Researcher: The site on this bacterial protein kinase domain-containing protein mixes hydrophobic side chains with charged ones. How does a binder cover the first kind without leaving the second short of partners?

The target is MDVGGEEHWPRDCGRFELLSRLGRGGMAEVFLARVKEGPRAGERVALKRVRPERAHDDEAHEQLLHEAELARCLRHPHIVGFVEYGELRDGGYLALELVEGPDLGRVLAQCRKRRIELPIDISVLIVRQVLEALAHAHQATSTTGRPLGVVHCDVSPHNVLLSRTGEVKLADFGVARSRAGMTLDARRLGKQHYRSPELLAGEVSVAVDLWATAVLLYELLSLESPFPSGPGEEVESAIRGARVKPVRLHVPEVSDALALVLDRALAPHPAQRFGSAEQFARALSSLTDDRVATPLAVAAVVRGLMGPGA

The starting minibinder is MSEELRRALEEMERQVVEYKALREEYKEKIKNTSDPRKIKLWSIRVIVAELAIELLFYMMRMAIIEDLRRQ

Predicted starting complex, target first:
């Protein structure tokens, strides 16, 4: 047992060897891990476990299992892949595809630090691929063909991963809603300035994910939130009133067509927005130069912004 | 050289040509404007194209090394 807070690696964890900690959230922590034996020996994964501080929290363990059940059903190039779920003496673990690269929150932080924006075409490509992941998740069915009714509910920069080879992957379905899944108070879901007006009122639908994705696109384009930073009540009031600064005030280089897509995606009422992730993605598809908007360009950006070893 | 390697190298060489053309197109746009915002925009695109070219050459070398190890 490590006393005094100093960590030492590697550590055994069932059939895995933990090599380092990749991150901590409110309920869970994620490790870089390696498969110790068998046909996949040596393979590296992201291994997720309930935090020790929450070891006796039944809700935390149920949430991890819920995430594992959804991940098993969601196989898509732009969704972090399921590897396995297992039970150990002290709780479950969820092994996921290792994405070697930063989350979009770290990318945005570097952009702000260096005072540079991503090329518009690359920002749009990232969002199109997030929308492809959402389209797949929203249409997911059980093994018996029943709709699962998946809504991510937490689309934000920290849940979009970019690999050093240019892959875009949506992660962290831990709070996702489904027909069979856990119910949390909808008014507490999502990052504050990514929450839609109807989510603040407790209503969950695919439109919640589409709104959050539109906020993500706005932030990628401008490095600004469409809503003010400040006390939570002020932010929520701006969201309820749909008081969005036109993106072209920050970034005049954004075309009229792209600005109109954003305006529609951020319309106050869900019925005024795009009806599906697919429709939203199609509206974006003709607005980029495909010679620039490539996975290779994403890789170049990641390597250029983050340097050696992400 | 395997047929798979040959096809991969041909595709990567095609991409190098494309990114070089984009780089020159963006450099010309820089010369034809005095707007500092447009100069910054096109300069970032030049840098991204140059990094993509560099990455492609690295990937071609690694593909060749991997193929040799399989032989």
């Amino acid at each position: 047992m490590d006393v005094g807070g100093e960590e030492h690696w590697p550590r055994d964890c069932g059939r895995f060897e933990l090599l380092s900690r990749l991150g901590r959230g409110g309920m869970a922590e994620v490790f870089l891990a390696r498969v110790k034996e068998g046909p996949r020996a040596g393979e590296r994964v992201a291994l997720k476990r309930v935090r020790p501080e929450r070891a006796h929290d039944d809700e935390a363990h149920e949430q991890l299992l819920h995430e594992a059940e959804l991940a098993r059903c969601l196989r898509h190039p732009h969704i972090v892949g399921f590897v396995e779920y297992g039970e150990l003496r002290d709780g479950g673990y969820l092994a996921l595809e290792l994405v070697e690269g930063p989350d979009l929150g770290r990318v945005l932080a570097q952009c702000r630090k260096r005072r540079i924006e991503l090329p518009i075409d690359i920002s749009v490509l990232i969002v199109r691929q997030v929308l492809e992941a959402l389209a797949h998740a929203h249409q997911a069915t059980s093994t018996t063909g029943r709709p699962l009714g998946v809504v991510h509910c937490d689309v934000s920069p920290h849940n979009v991963l970019l690999s050093r080879t240019g892959e875009v992957k949506l992660a962290d379905f831990g709070v996702a809603r489904s027909r069979a899944g856990m119910t949390l108070d909808a008014r507490r879901l999502g990052k504050q300035h990514y929450r839609s007006p109807e989510l603040l009122a407790g209503e969950v639908s695919v439109a919640v994910d589409l709104w959050a994705t539109a906020v993500l696109l706005y932030e990628l384009l401008s490095l600004e939130s469409p809503f003010p930073s400040g006390p939570g009540e002020e932010v929520e009031s701006a969201i309820r009133g749909a008081r969005v600064k036109p993106v072209r005030l920050h970034v005049p280089e954004v075309s009229d067509a792209l600005a109109l897509v954003l305006d529609r995606a951020l319309a106050p009422h869900p019925a005024q927005r795009f009806g599906s992730a697919e429709q939203f993605a199609r509206a974006l598809s003709s607005l980029t130069d495909d010679r620039v908007a490539t996975p290779l360009a994403v890789a170049a950006v990641v390597r250029g912004l983050m340097g050696p070893g992400a | 050289m395997s047929e798979e390697l040959r096809r991969a190298l041909e595709e990567m060489e095609r991409q190098v040509v494309e990114y070089k053309a984009l780089r020159e197109e963006y450099k010309e746009k820089i010369k034809n404007t005095s707007d500092p915002r447009k100069i910054k925009l096109w300069s970032i695109r030049v840098i991204v194209a140059e990094l993509a070219i560099e990455l492609l050459f690295y990937m071609m070398r690694m593909a060749i090394i991997e193929d040799l190890r399989r032989q």

Modeller: Every structure and outcome here comes from computational prediction, not measurement. Each design is compared with the reference, the best binder so far.

Researcher: What comes of I to S at position 44 and L to F at position 51, in the binder's second helix?

Modeller: Computed binding goes up sharply, making this the reference. The start has no reliable placement, whereas now S44 grazes target P119 and F51 grazes target A300. Such faint contacts don't explain the gain or single out either mutation.

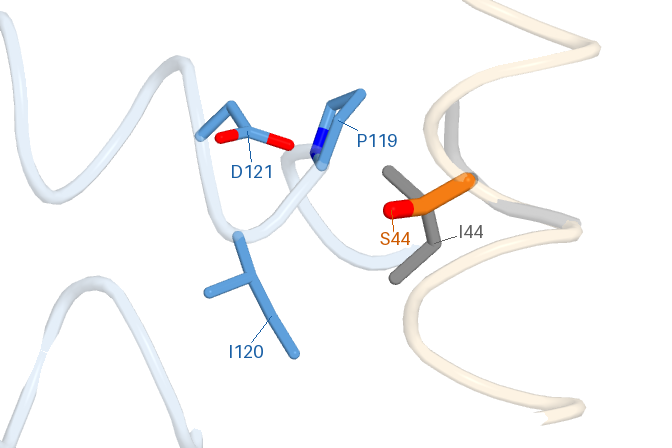
I to S at position 44 near target P119, I120 and D121 (blue), with the old side chain (gray) overlaid on the pose of the new (orange). Here and below, any dashes link polar atoms that lie close in one sampled model; a bond that most other predictions lack is treated as absent in the text.

Researcher: Further along, L to I at position 55 and L to F at position 56?

Modeller: The pair is predicted to be very harmful. Binder L55 rests against target L296, A299, A300 and R303; isoleucine keeps only the last two. F56 still meets target L296. Leucine's shape may fit better, though either mutation could be responsible.

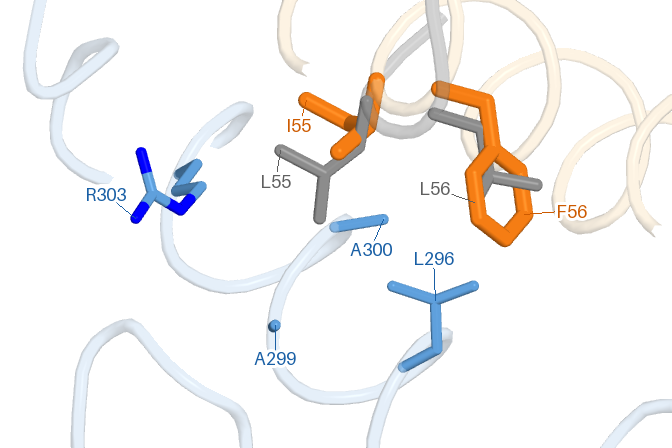
L to I at position 55 and L to F at position 56, with target L296, A299, A300 and R303.

Researcher: R to K at position 70, near the binder's end?

Modeller: It is predicted to be harmless but no help, so the reference stands. Neither side chain steadily touches the target.

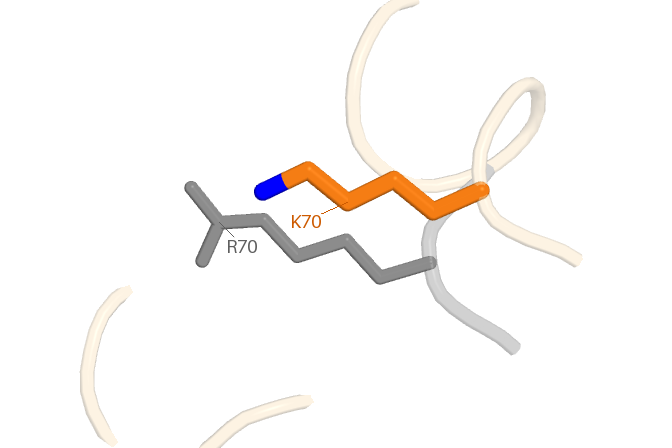
R to K at position 70, with no target residue close enough to draw.

Researcher: K to D at position 40 and L to A at position 55?

Modeller: This design is predicted to bind far more weakly. Binder K40 forms a salt bridge with target E117, while aspartate puts a negative charge beside target E253, probably repelling it. The short A55 reaches only target A300. Binder Y58 gains contact with target R303, evidently too little compensation.

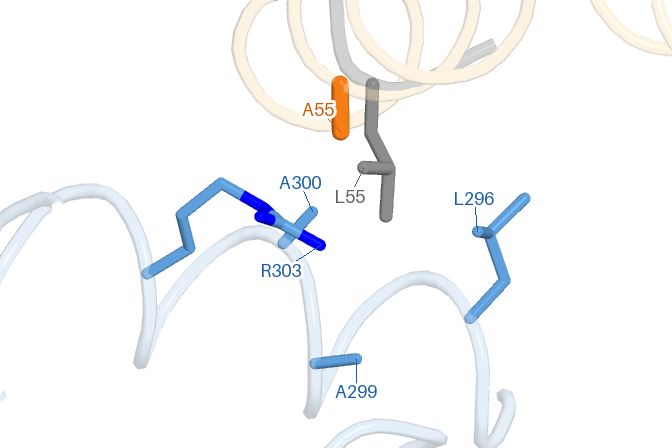
L to A at position 55, with target L296, A299, A300 and R303.

Researcher: V to A at position 48 and A to E at position 52, midway along the second helix?

Modeller: They are predicted to destabilize the complex greatly. Binder A48 keeps target P119 but loses V292. E52 lies against target L296 and A297 and hydrogen-bonds to T294, which loses its bond to binder Y19. Despite new contacts elsewhere, shedding hydrophobic cover and placing charge against nonpolar residues are plausibly costly.

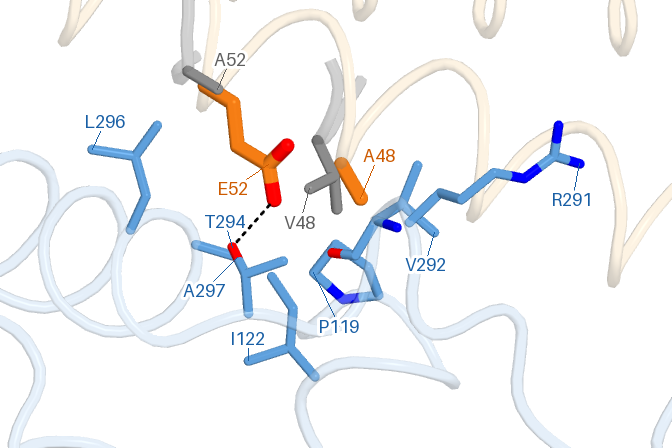
V to A at position 48 and A to E at position 52, with target P119, V292, T294 and L296.

Researcher: R to W at position 37, R to K at position 45 and V to Y at position 48?

Modeller: Computed binding goes down steeply, and no dependable pose remains. In the reference, binder R37 touches target E253, R45 pairs with target D121, and V48 nestles against target P119 and V292. Tyrosine may be too bulky there, but the three effects can't be separated.

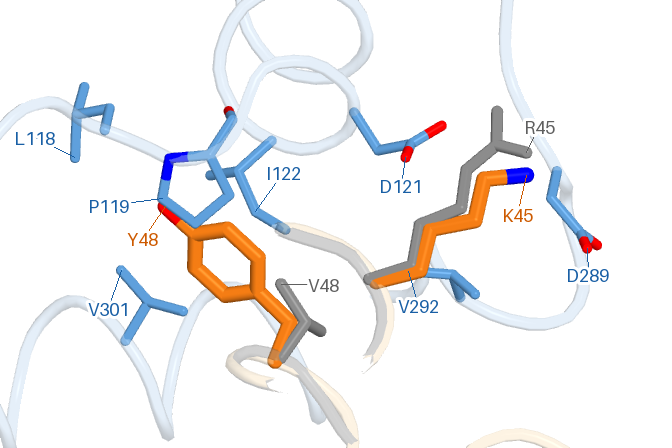
V to Y at position 48 and R to K at position 45, overlaid on the reference pose near target P119, D121 and V292.

Researcher: E to Q at position 25, in the first helix, with L to A at position 56?

Modeller: The predicted effect is harmful. Neutral Q25 loses the salt bridge to target R291, and A56 no longer reaches target L296. The binder shifts: its E18 picks up R291, but its Y19 and Y26 lose their hydrogen bonds to target T294 and D289.

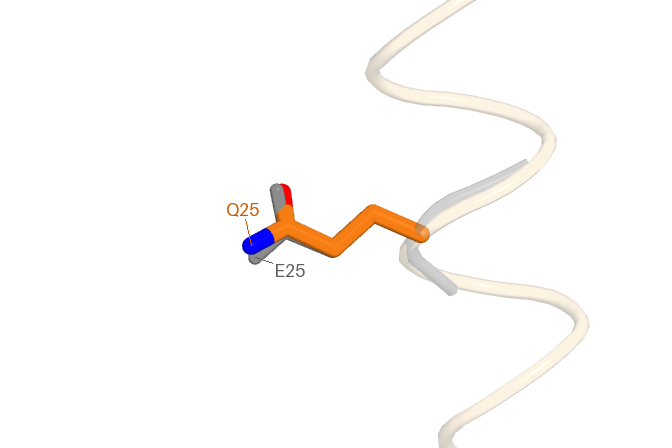
E to Q at position 25, with the old binder overlaid on the new pose and no target residue near enough to draw.

Researcher: S to T at position 44, R to Q at position 45 and F to L at position 51?

Modeller: Together they are predicted to destabilize the complex severely, leaving its arrangement uncertain. Binder S44 and F51 only brush the target in the reference, whereas R45 lies against target V292 and pairs with D121. Glutamine cannot supply that charge, a plausible cause, though threonine's branching may also matter.

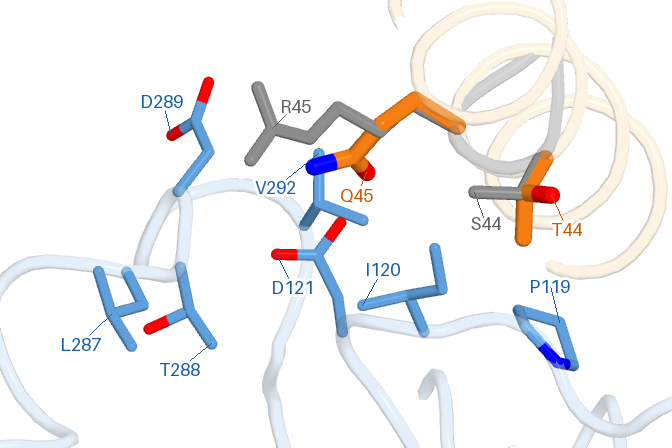
R to Q at position 45 and S to T at position 44, overlaid on the reference pose near target P119, D121 and V292.

Researcher: S to N at position 44 alone?

Modeller: This design is predicted to bind more tightly and becomes the reference. Asparagine, also small and polar, skims target P119 just as serine does, so the contacts offer no explanation.

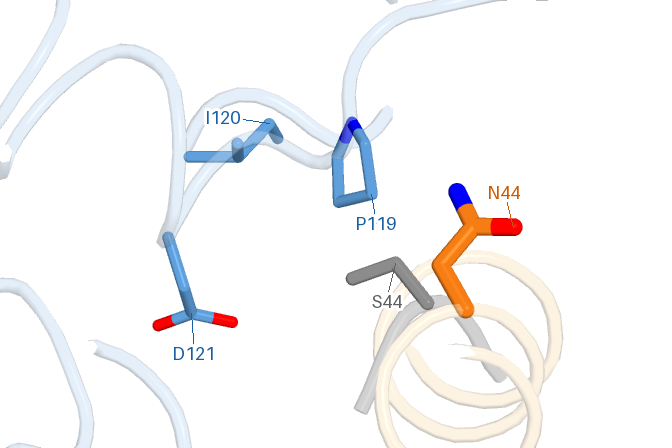
S to N at position 44, with target P119, I120 and D121.

Researcher: L to F at position 22, E to L at position 25 and K to G at position 40?

Modeller: Computed binding goes far down. Binder F22 retains contact with target R291 and V292, but L25 cannot form the salt bridge to R291, and G40 gives up those to target E117 and E253. The lost charge pairs probably outweigh a new one between binder R37 and target D256.

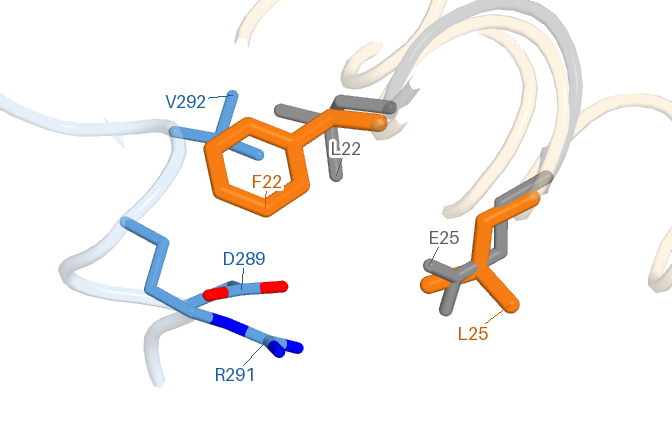
L to F at position 22 and E to L at position 25, with target D289, R291 and V292.

Researcher: What about L to K at position 22, E to Y at position 25 and K to R at position 40?

Modeller: These are predicted to be very harmful, with no trustworthy placement left. Position 40 stays positive, but target R291 would lose its acidic partner and face a lysine, which may repel it.

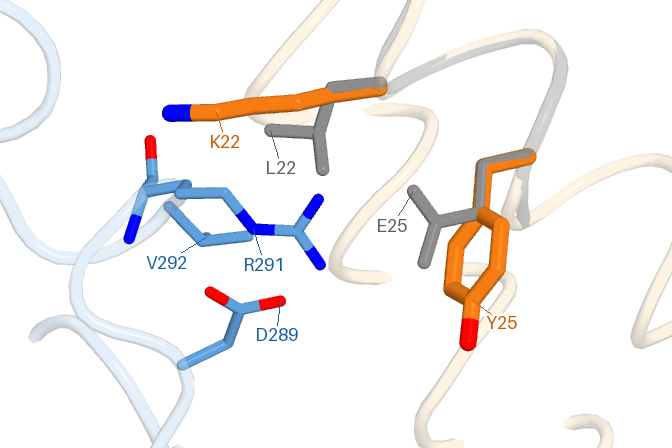
L to K at position 22 and E to Y at position 25, overlaid on the reference pose near target D289, R291 and V292.

Researcher: Y to W at position 58, in the second helix?

Modeller: Computed binding is about level, so the reference keeps tyrosine. Either ring only grazes target R303, suggesting that extra size offers little.

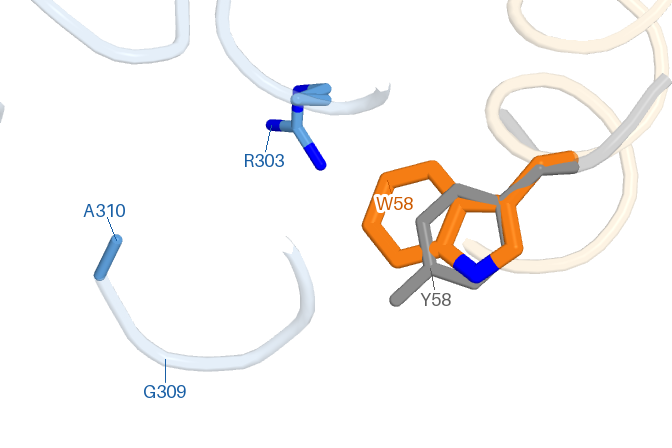
Y to W at position 58, with target R303, G309 and A310.

Researcher: N to S at position 44, F to L at position 51 and M to R at position 59?

Modeller: The combination is predicted to stabilize the complex and becomes the reference. Binder L51 settles against target A300 and V301, which phenylalanine merely brushes. R59 trades methionine's faint touch on target L296 for a hydrogen bond to the backbone of target R164. Binder S44 still skims target P119, Y58 now leans on target R303, and V48 loses target I122. The closer fit and the hydrogen bond may both contribute.

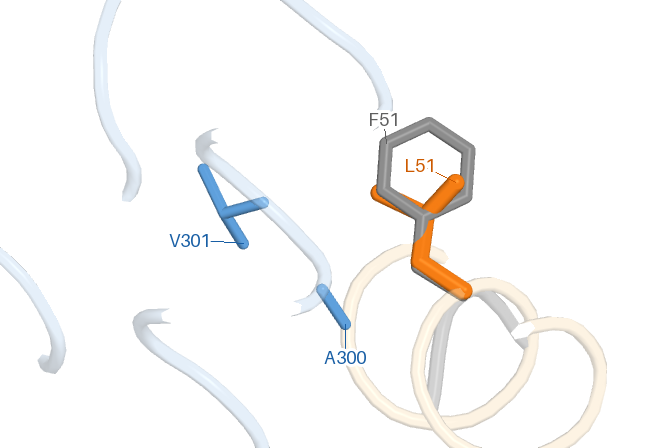
F to L at position 51, with target A300 and V301.

Researcher: Y to S at position 19 and L to M at position 22, in the first helix?

Modeller: Much weaker binding is predicted. Binder Y19 hydrogen-bonds to target T294 and covers L296, and serine does neither. M22 preserves the contacts with target R291 and V292, so the missing tyrosine is the likelier cause.

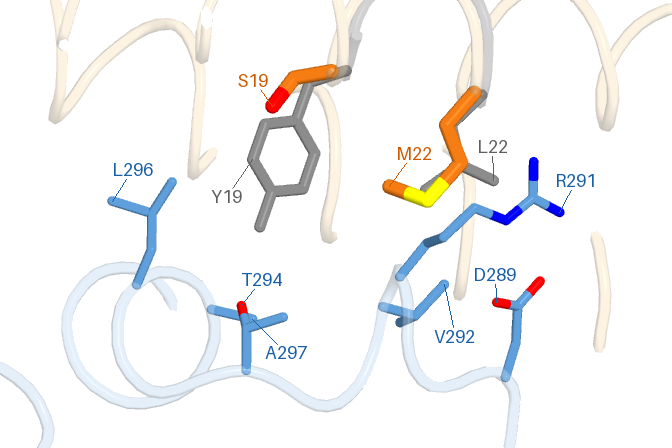
Y to S at position 19 and L to M at position 22, with target R291, V292, T294 and L296.

Researcher: R to K at position 7 and I to V at position 64, one in each helix?

Modeller: The pair is predicted to be harmless, and the reference is unchanged. Neither position holds a lasting target contact, before or after.

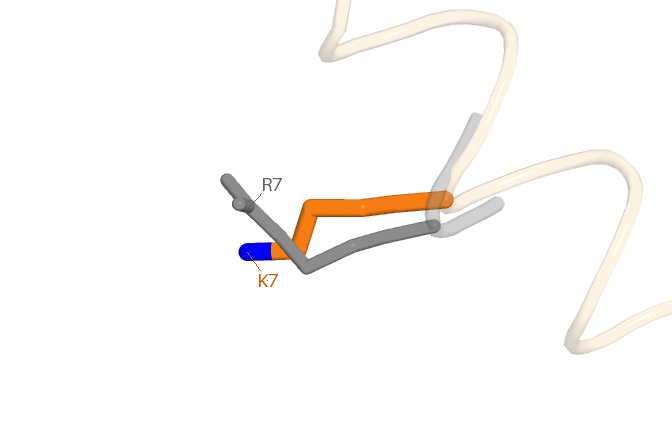
R to K at position 7, with no target residue within drawing range.

Researcher: Which design is best overall, and what does this target want?

Modeller: The best carries I to S at position 44 and M to R at position 59, and is predicted to bind far more tightly than the start.

Its sequence is MSEELRRALEEMERQVVEYKALREEYKEKIKNTSDPRKIKLWSSRVIVAELAIELLFYRMRMAIIEDLRRQ

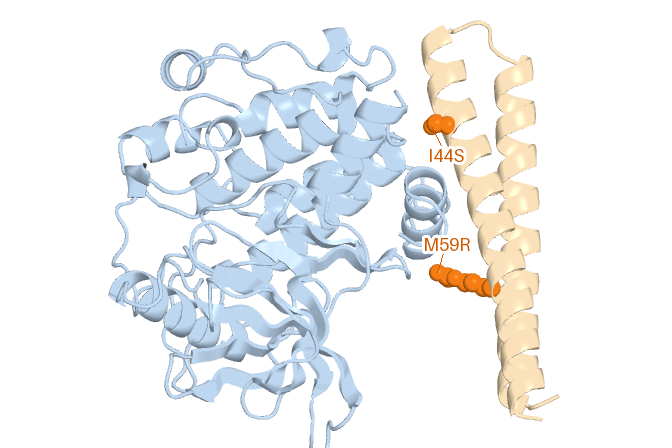
The final complex, with the target pale blue, the binder pale orange and side chains differing from the start as orange spheres.

Modeller: The predictions favor a nonpolar face on the binder's second helix: V48 against target P119 and V292, and L51, A52, L55 and L56 over the target helix bearing L296 and A300. Around it they favor complementary charges, with binder E25 facing target R291, K40 facing target E117 and E253, and R45 facing target D121. Binder Y19, Y26 and R59 add hydrogen bonds, L22 covers target V292, and a small polar residue, serine or asparagine, suits position 44.

Most mutations come in groups, so individual roles are inferred. Still, the predictions argue against trimming the nonpolar face, putting charge into it, shortening Y19, or removing the surrounding salt bridges.